The target is the UPF0303 protein AciX9_2223 from Acidobacteriaceae.

Target sequence: MGLQDDLDVIAKQEKALQFESFGADTAWEVGCSLREQAMRRAAVMTFEIQVAGRVLFHAVTHNPPAGQADWIRRKRNTVMRFGRASYAMGLQLELEKKTIEERHGLTLADYALHGGGFPIVLRGTGYVGSVVASGLTQREDHAMVVTALGEALGTAVVGLG

Starting binder: LKEELVAEVKSDTSDEQYDELVELLRDNGYEVKSVDEFARSRNGDGTYSYEADLIIVLEDDDDDDYYSATAKIEYDDDGKARIVIKINDEVDI

Predicted starting complex, target first:
Amino acid sequence: MGLQDDLDVIAKQEKALQFESFGADTAWEVGCSLREQAMRRAAVMTFEIQVAGRVLFHAVTHNPPAGQADWIRRKRNTVMRFGRASYAMGLQLELEKKTIEERHGLTLADYALHGGGFPIVLRGTGYVGSVVASGLTQREDHAMVVTALGEALGTAVVGLG
Amino acid sequence: LKEELVAEVKSDTSDEQYDELVELLRDNGYEVKSVDEFARSRNGDGTYSYEADLIIVLEDDDDDDYYSATAKIEYDDDGKARIVIKINDEVDI
Repeated sequence: MGLQDDLDVIAKQEKALQFESFGADTAWEVGCSLREQAMRRAAVMTFEIQVAGRVLFHAVTHNPPAGQADWIRRKRNTVMRFGRASYAMGLQLELEKKTIEERHGLTLADYALHGGGFPIVLRGTGYVGSVVASGLTQREDHAMVVTALGEALGTAVVGLG
Repeated sequence: LKEELVAEVKSDTSDEQYDELVELLRDNGYEVKSVDEFARSRNGDGTYSYEADLIIVLEDDDDDDYYSATAKIEYDDDGKARIVIKINDEVDI
């Protein structure tokens, strides 16, 4: 497994997982997929989908630790700032052996470098929102989001493995 | 402190190191239900040290007994990484 290989896969996922539209019904479908995935694993997780500054979906499984809400916020901030999956940002910095402070002048207090945040992109418009999951490992959080988006689009998407 | 687990880590990427952490727990009868990395620091050689709070469950027939734990992935003076997991008291989830 190589960091660059994972970055390349995530870039393909970002290009493939784009929508013609993304409203409340799509957010419900994606969010329910996330919750169902977490429940099958008995995982303790939090999910958020936000479009154009509005929360269209929020759910938890079990009683998550209070810190998961902060993870959601920080992953969302990364997606919002960079228009990229939060996992991609973290992998890029790990590959470069730099901190987010050194590379971008930002702080981990407000920006998470962990997988689980993914951009909502409309073809012809660009970035409009985020889908965020938190509670497992970063690779698992990211994969759950990709799976849910792929299901909503009816698209087979290459996974990280 | 219910138990402490220690193992040498063989990989040098964060994802692979967390996979080994999960496997160490599984080898000792636990499944991971939550991972909350709360500290990350850059070492002088460009590697990272990690600390996380976990919620884990001890597998048995009838009960899901949940425990809190802390995990640390750290490097020694020779650049070798190790996992230290301290499993604490039961928690409600």

All structures and outcomes here are computed predictions, and none has been checked by experiment.

## Trial 1

S34M+V35M+E37D is predicted to be helpful and becomes the template, the best design so far. The binder's M34 rests against target V44, P65, Q68 and G135, which serine only grazed. M35 keeps the backbone hydrogen bond to target G135, and its packing moves from L136 to T137. D37 trades a hydrogen bond with target H114 for a salt bridge with K75, despite the nearby negative D141. The binder also shifts, its Y18, F38 and A39 gaining contacts while R42 loses its own, so no single replacement can take the credit.

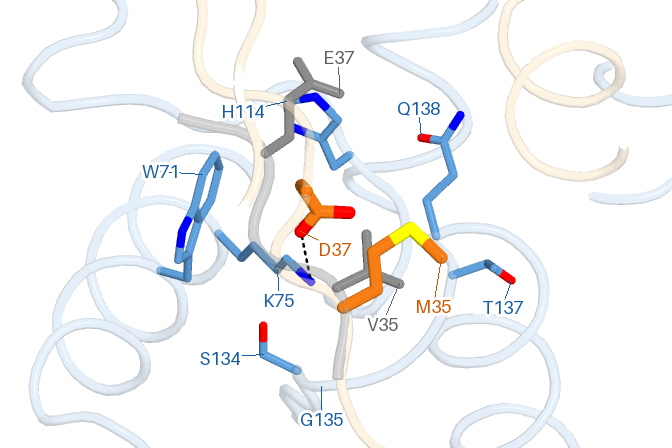
E37D and V35M near target W71, K75, G135 and T137, with old side chains gray, new ones orange and the target blue. In every panel, a dashed line is a polar contact in that particular model; the description keeps to bonds found in a majority of the models.

## Trial 2

D15P+M35D+D37R+I93V is predicted to be very harmful, leaving no reliable model of the complex. Proline cannot reproduce binder D15's salt bridge with target R139 or its hydrogen bonds to Y87 and Q138. Arginine at binder position 37 would face the positive target K75. Either could contribute.

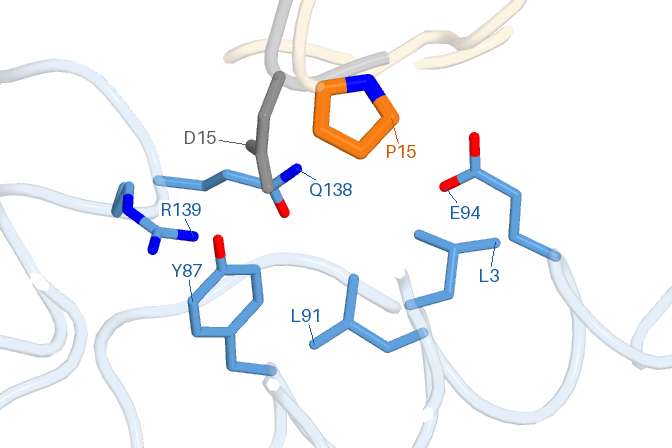
D15P, overlaid on the template's pose, near target Y87, Q138 and R139.

## Trial 3

The prediction for D36G+A39K+I93V is also very harmful, and the binder's placement becomes uncertain. Its D36 and A39 both lie against target W71 in the template. Glycine removes a side chain there and may loosen the loop, while lysine brings positive charge toward target R74 and K75. Valine shortens the side chain touching target V44 and H62.

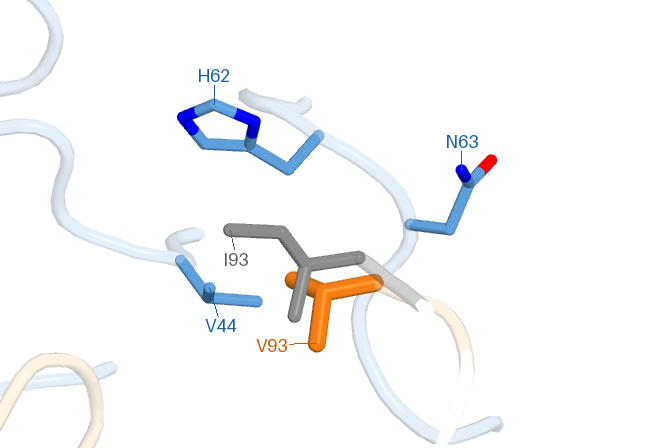
I93V, overlaid on the template's pose, near target V44, H62 and N63.

## Trial 4

S14L+D36S+I56V is predicted to be harmful. Binder L14 keeps the backbone hydrogen bond to target E94 but lacks serine's side-chain bond. S36 still touches target W71, and position 56 makes no lasting contact in either form. Some packing on target Q68, W71 and V44 disappears elsewhere, with no obvious single cause.

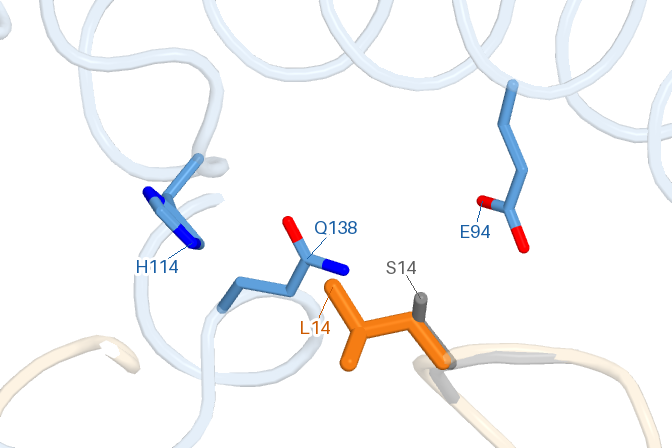
S14L near target E94, H114 and Q138.

## Trial 5

S14L+D36E+A39E+I55F is predicted to be helpful and becomes the template. Binder E36 adds a hydrogen bond to target W71, and E39 forms a salt bridge with R74, so acids appear to suit this positively charged helix. The larger F55 reaches target P65 as well as V44, and binder Y66 gains a bond to the backbone of target A42. L14 behaves as in trial 4, suggesting that serine's extra bond is dispensable.

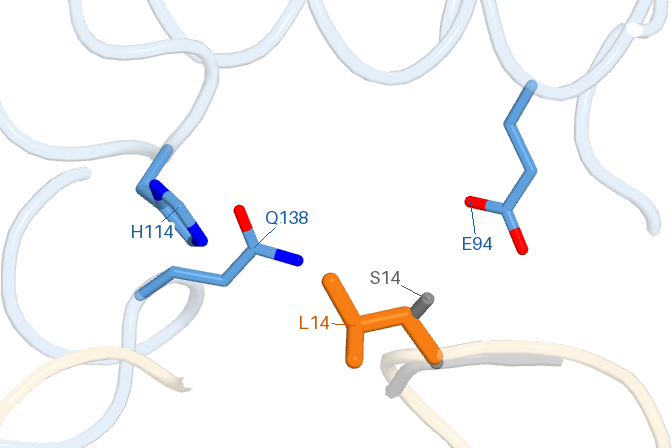
S14L beside target E94, H114 and Q138.

## Trial 6

D15S+E39K+F55M is predicted to be very harmful, with no convincing binding arrangement. Serine removes the charge paired with target R139, lysine would repel target R74, and methionine gives up the ring lying on V44 and P65. Their separate costs are unknown.

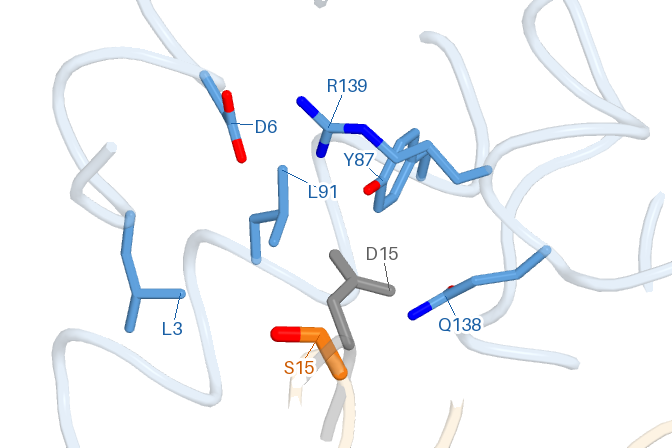
D15S, overlaid on the template's pose, near target Y87, Q138 and R139.

## Trial 7

T13V+M34Y+I93N comes out as very harmful in the prediction. Binder Y34 keeps methionine's contacts and adds target Q68, but V13 leaves target L3 and the polar N93 leaves H62. The binder's hydrogen bonds to target E94 and W71 also go, as does F55's packing on V44. The bulky tyrosine may displace its neighbors.

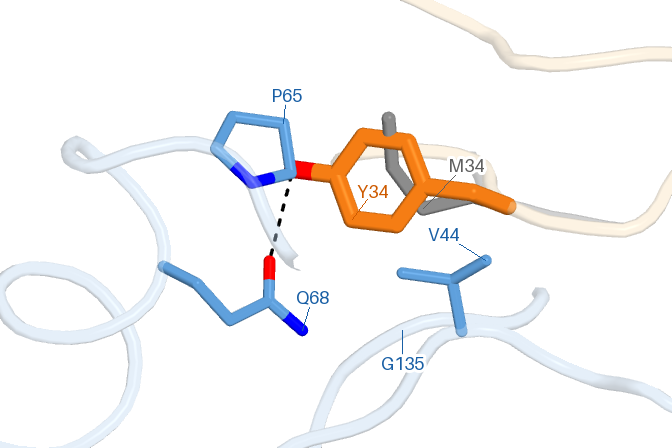
M34Y among target V44, P65, Q68 and G135.

## Trial 8

L14Y+Y18F+M34L+D37K is predicted to be very harmful, and no trustworthy complex emerges. The likeliest problem is lysine at binder position 37, which turns attraction to target K75 into repulsion. The other replacements alter side chains beside target E94, Q138 and V44, and may also matter.

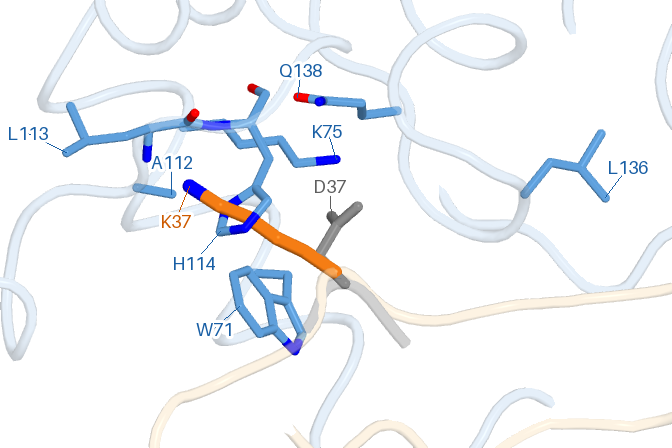
D37K, overlaid on the template's pose, near target W71, K75 and H114.

## Trial 9

E36D+F38L+I93V is predicted to be helpful and is carried forward as the template. Binder D36 keeps its hydrogen bond and packing with target W71, and L38 keeps the backbone bond to H114. V93 touches target V44 as well as H62, while binder M35 gains target L136 and M34 loses G135. These modest differences do not clearly explain the gain, but they suggest I93V was not the main problem in trials 2 and 3.

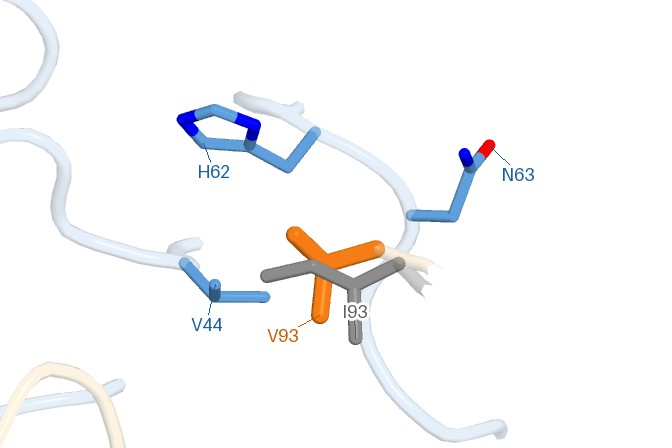
I93V beside target V44, H62 and N63.

## Trial 10

The set Y18E+R40P+K86S is predicted to be harmful. Binder E18 still touches target T137, but exchanges the ring's packing on Q138 for a hydrogen bond to that residue's backbone. Binder M35 also comes away from target L136 and T137, so lost packing may outweigh the new bond. Binder positions 40 and 86 have no persistent contact, though proline could reshape the loop.

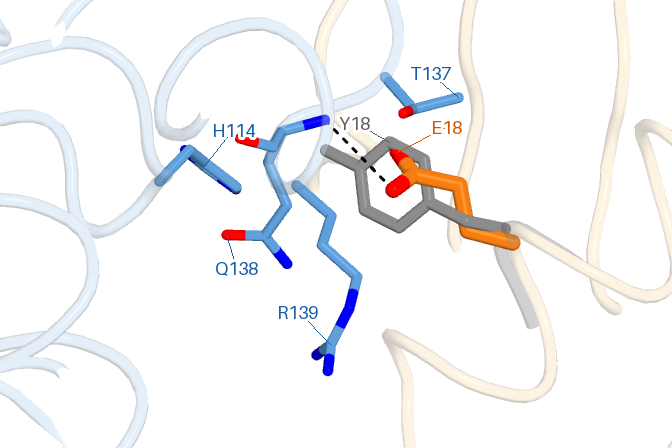
Y18E near target H114, T137, Q138 and R139.

## Trial 11

A7V+E20D+L54M is predicted to be very harmful, although none of these binder positions has a lasting target contact before or after. Binder M35 loses its packing on target L136 and T137, and D36 its hydrogen bond to W71. The effect is presumably indirect, perhaps through the binder's own fold.

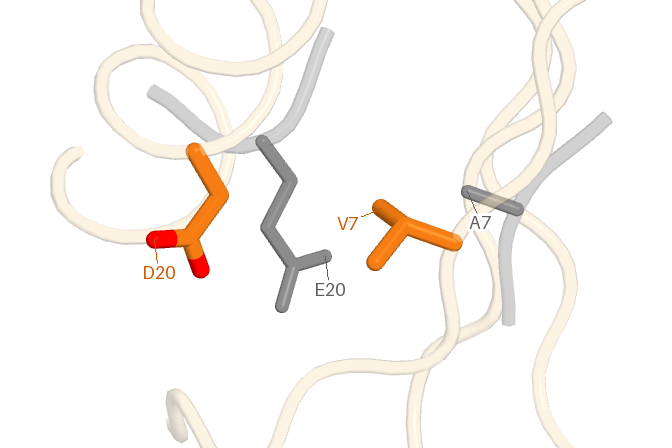
A7V and E20D, with no target residue close enough to draw.

## Trial 12

For D12E+K33H+M35F+L38V, the predicted effect is very harmful, and the binder finds no dependable position. In the template, its K33 and M35 pair backbone to backbone with target V44 and G135, and K33 also bonds to the backbone of R41. Rigid rings may fit here less well than long, flexible side chains. Valine could also disturb binder position 38's backbone bond to target H114.

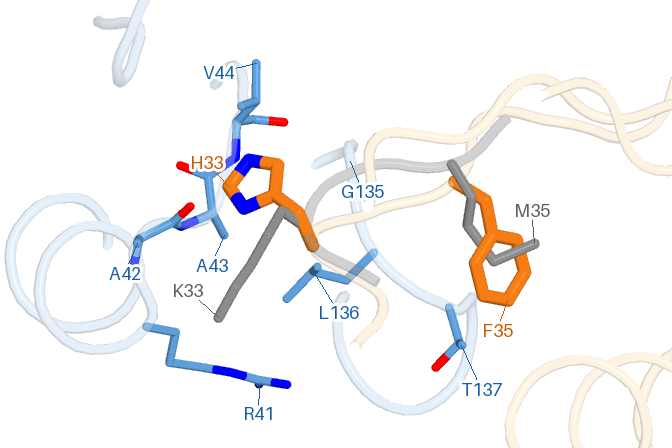
K33H and M35F, overlaid on the template's pose, near target R41, V44, G135 and L136.

## Trial 13

D12Y+L14R+K33I+M34K is predicted to be very harmful, again without a credible complex. Isoleucine cannot supply binder K33's side-chain hydrogen bond to the backbone of target R41. Lysine at binder position 34 would put a charge against the nonpolar target V44 and P65. The replacements near target E94 cannot be judged separately.

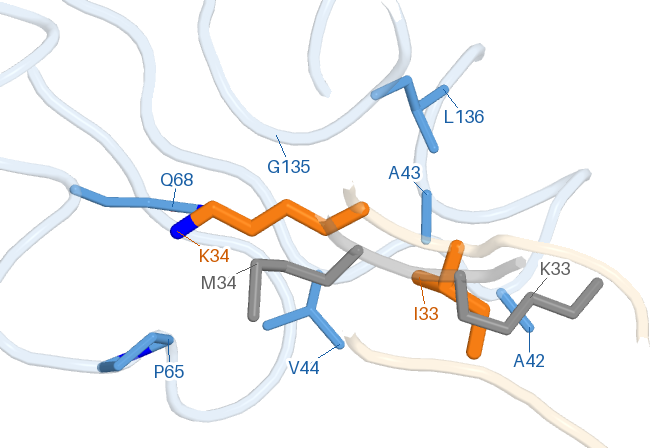
K33I and M34K, overlaid on the template's pose, near target A42, V44 and P65.

## Trial 14

D37F+E39Q+F55S is predicted to be very harmful, leaving the binding arrangement unresolved. The binder gives up the charges that pair with target K75 and R74, and serine is probably too small and polar to cover V44 and P65.

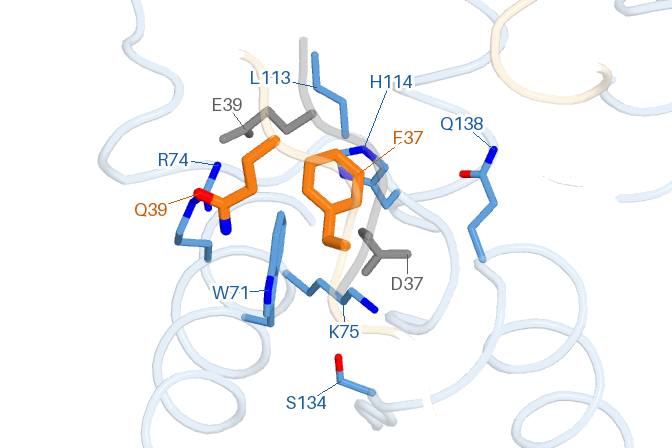
D37F and E39Q, overlaid on the template's pose, near target W71, R74 and K75.

## Trial 15

A very harmful effect is predicted for T13V+Y18F+D37F. Binder F37 still lies on target W71 and H114 and gains a backbone hydrogen bond to W71, but the K75 salt bridge is gone. F18 only brushes the target where tyrosine packed on T137 and Q138, and binder L38 loses its bond to target H114. V13 remains peripheral. Packing alone seems a poor substitute for the acid, though Y18F may share the blame.

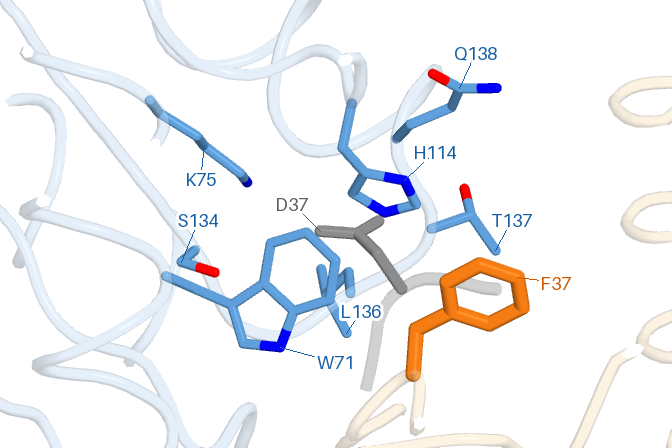
D37F near target W71, K75 and H114.

## Trial 16

D15L+M34Y+L38H is predicted to be very harmful. Binder L15 touches target L91 and Q138 but forfeits the R139 salt bridge and the hydrogen bonds to Y87 and Q138. H38 loses contact, and the binder's L14 and Y18 lose their hold too. Y34 adds a hydrogen bond to target Q68, yet as in trial 7, tyrosine's wider contact accompanies losses elsewhere.

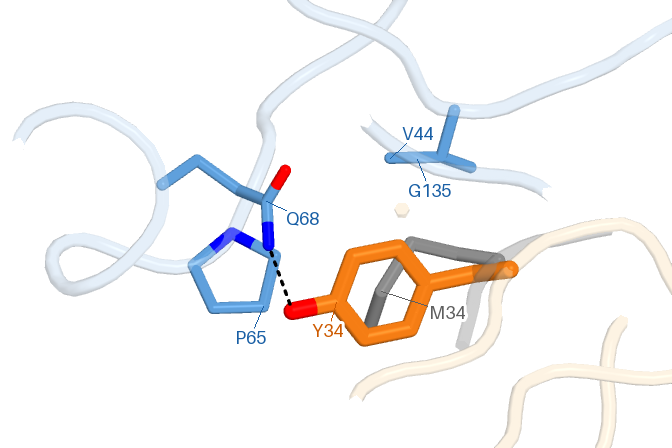
M34Y beside target V44, P65, Q68 and G135.

## Trial 17

Y18K+L38E+E39N is predicted to be very harmful, with no well-defined complex. Lysine replaces the binder's ring on target T137 and Q138, and glutamate adds charge to an already acidic binder loop. The shorter, neutral asparagine cannot form E39's salt bridge with target R74.

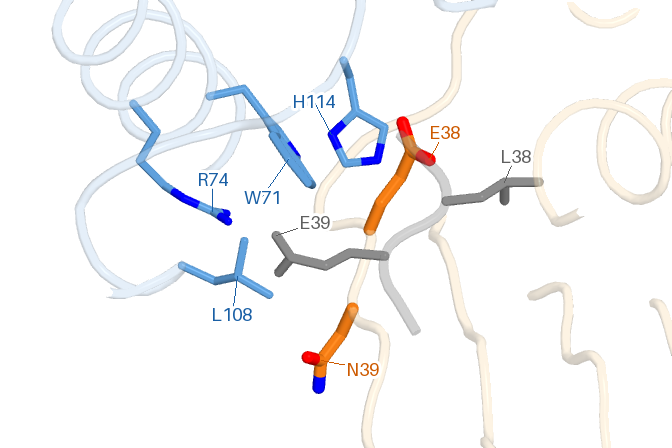
E39N and L38E, overlaid on the template's pose, near target W71, R74, L108 and H114.

## What the predictions favor

The best design comes from trial 9. It carries S14L+S34M+V35M+E37D+F38L+A39E+I55F+I93V, with position 36 back at its original aspartate. It is predicted to be far better than the starting binder, and its interface is modelled with confidence.

Final binder: LKEELVAEVKSDTLDEQYDELVELLRDNGYEVKMMDDLERSRNGDGTYSYEADLFIVLEDDDDDDYYSATAKIEYDDDGKARIVIKINDEVDV

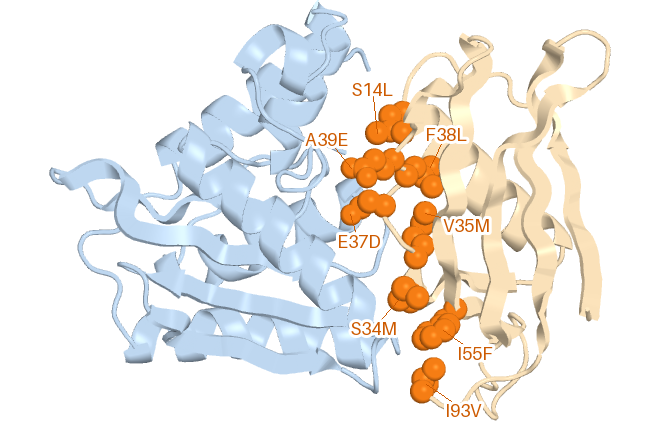
The final complex, with the target pale blue, the binder pale orange and side chains that differ from the start as orange spheres.

Every trial combines replacements, so preferences at single positions are inferences. The predictions favor an acidic binder loop against target W71, R74 and K75: aspartate or glutamate at 36, aspartate at 37 and glutamate at 39. Between them, leucine at 38 is compatible with the backbone bond to target H114. On the binder's helix, they favor D15 facing target Y87, Q138 and R139, and Y18 lying on T137 and Q138.

The binder's strand is best kept as K33, M34 and M35, with its backbone paired to target V44 and G135. Nonpolar side chains suit the target patch around V44, P65 and H62, supplied by binder M34, F55 and V93 with support from Y66.

The predictions argue against positive charge at binder positions 37 and 39, losing the acids at 15, 37 or 39, rings at 33 to 35, and polar residues at 55 or 93. Even conservative replacements away from the interface deserve caution.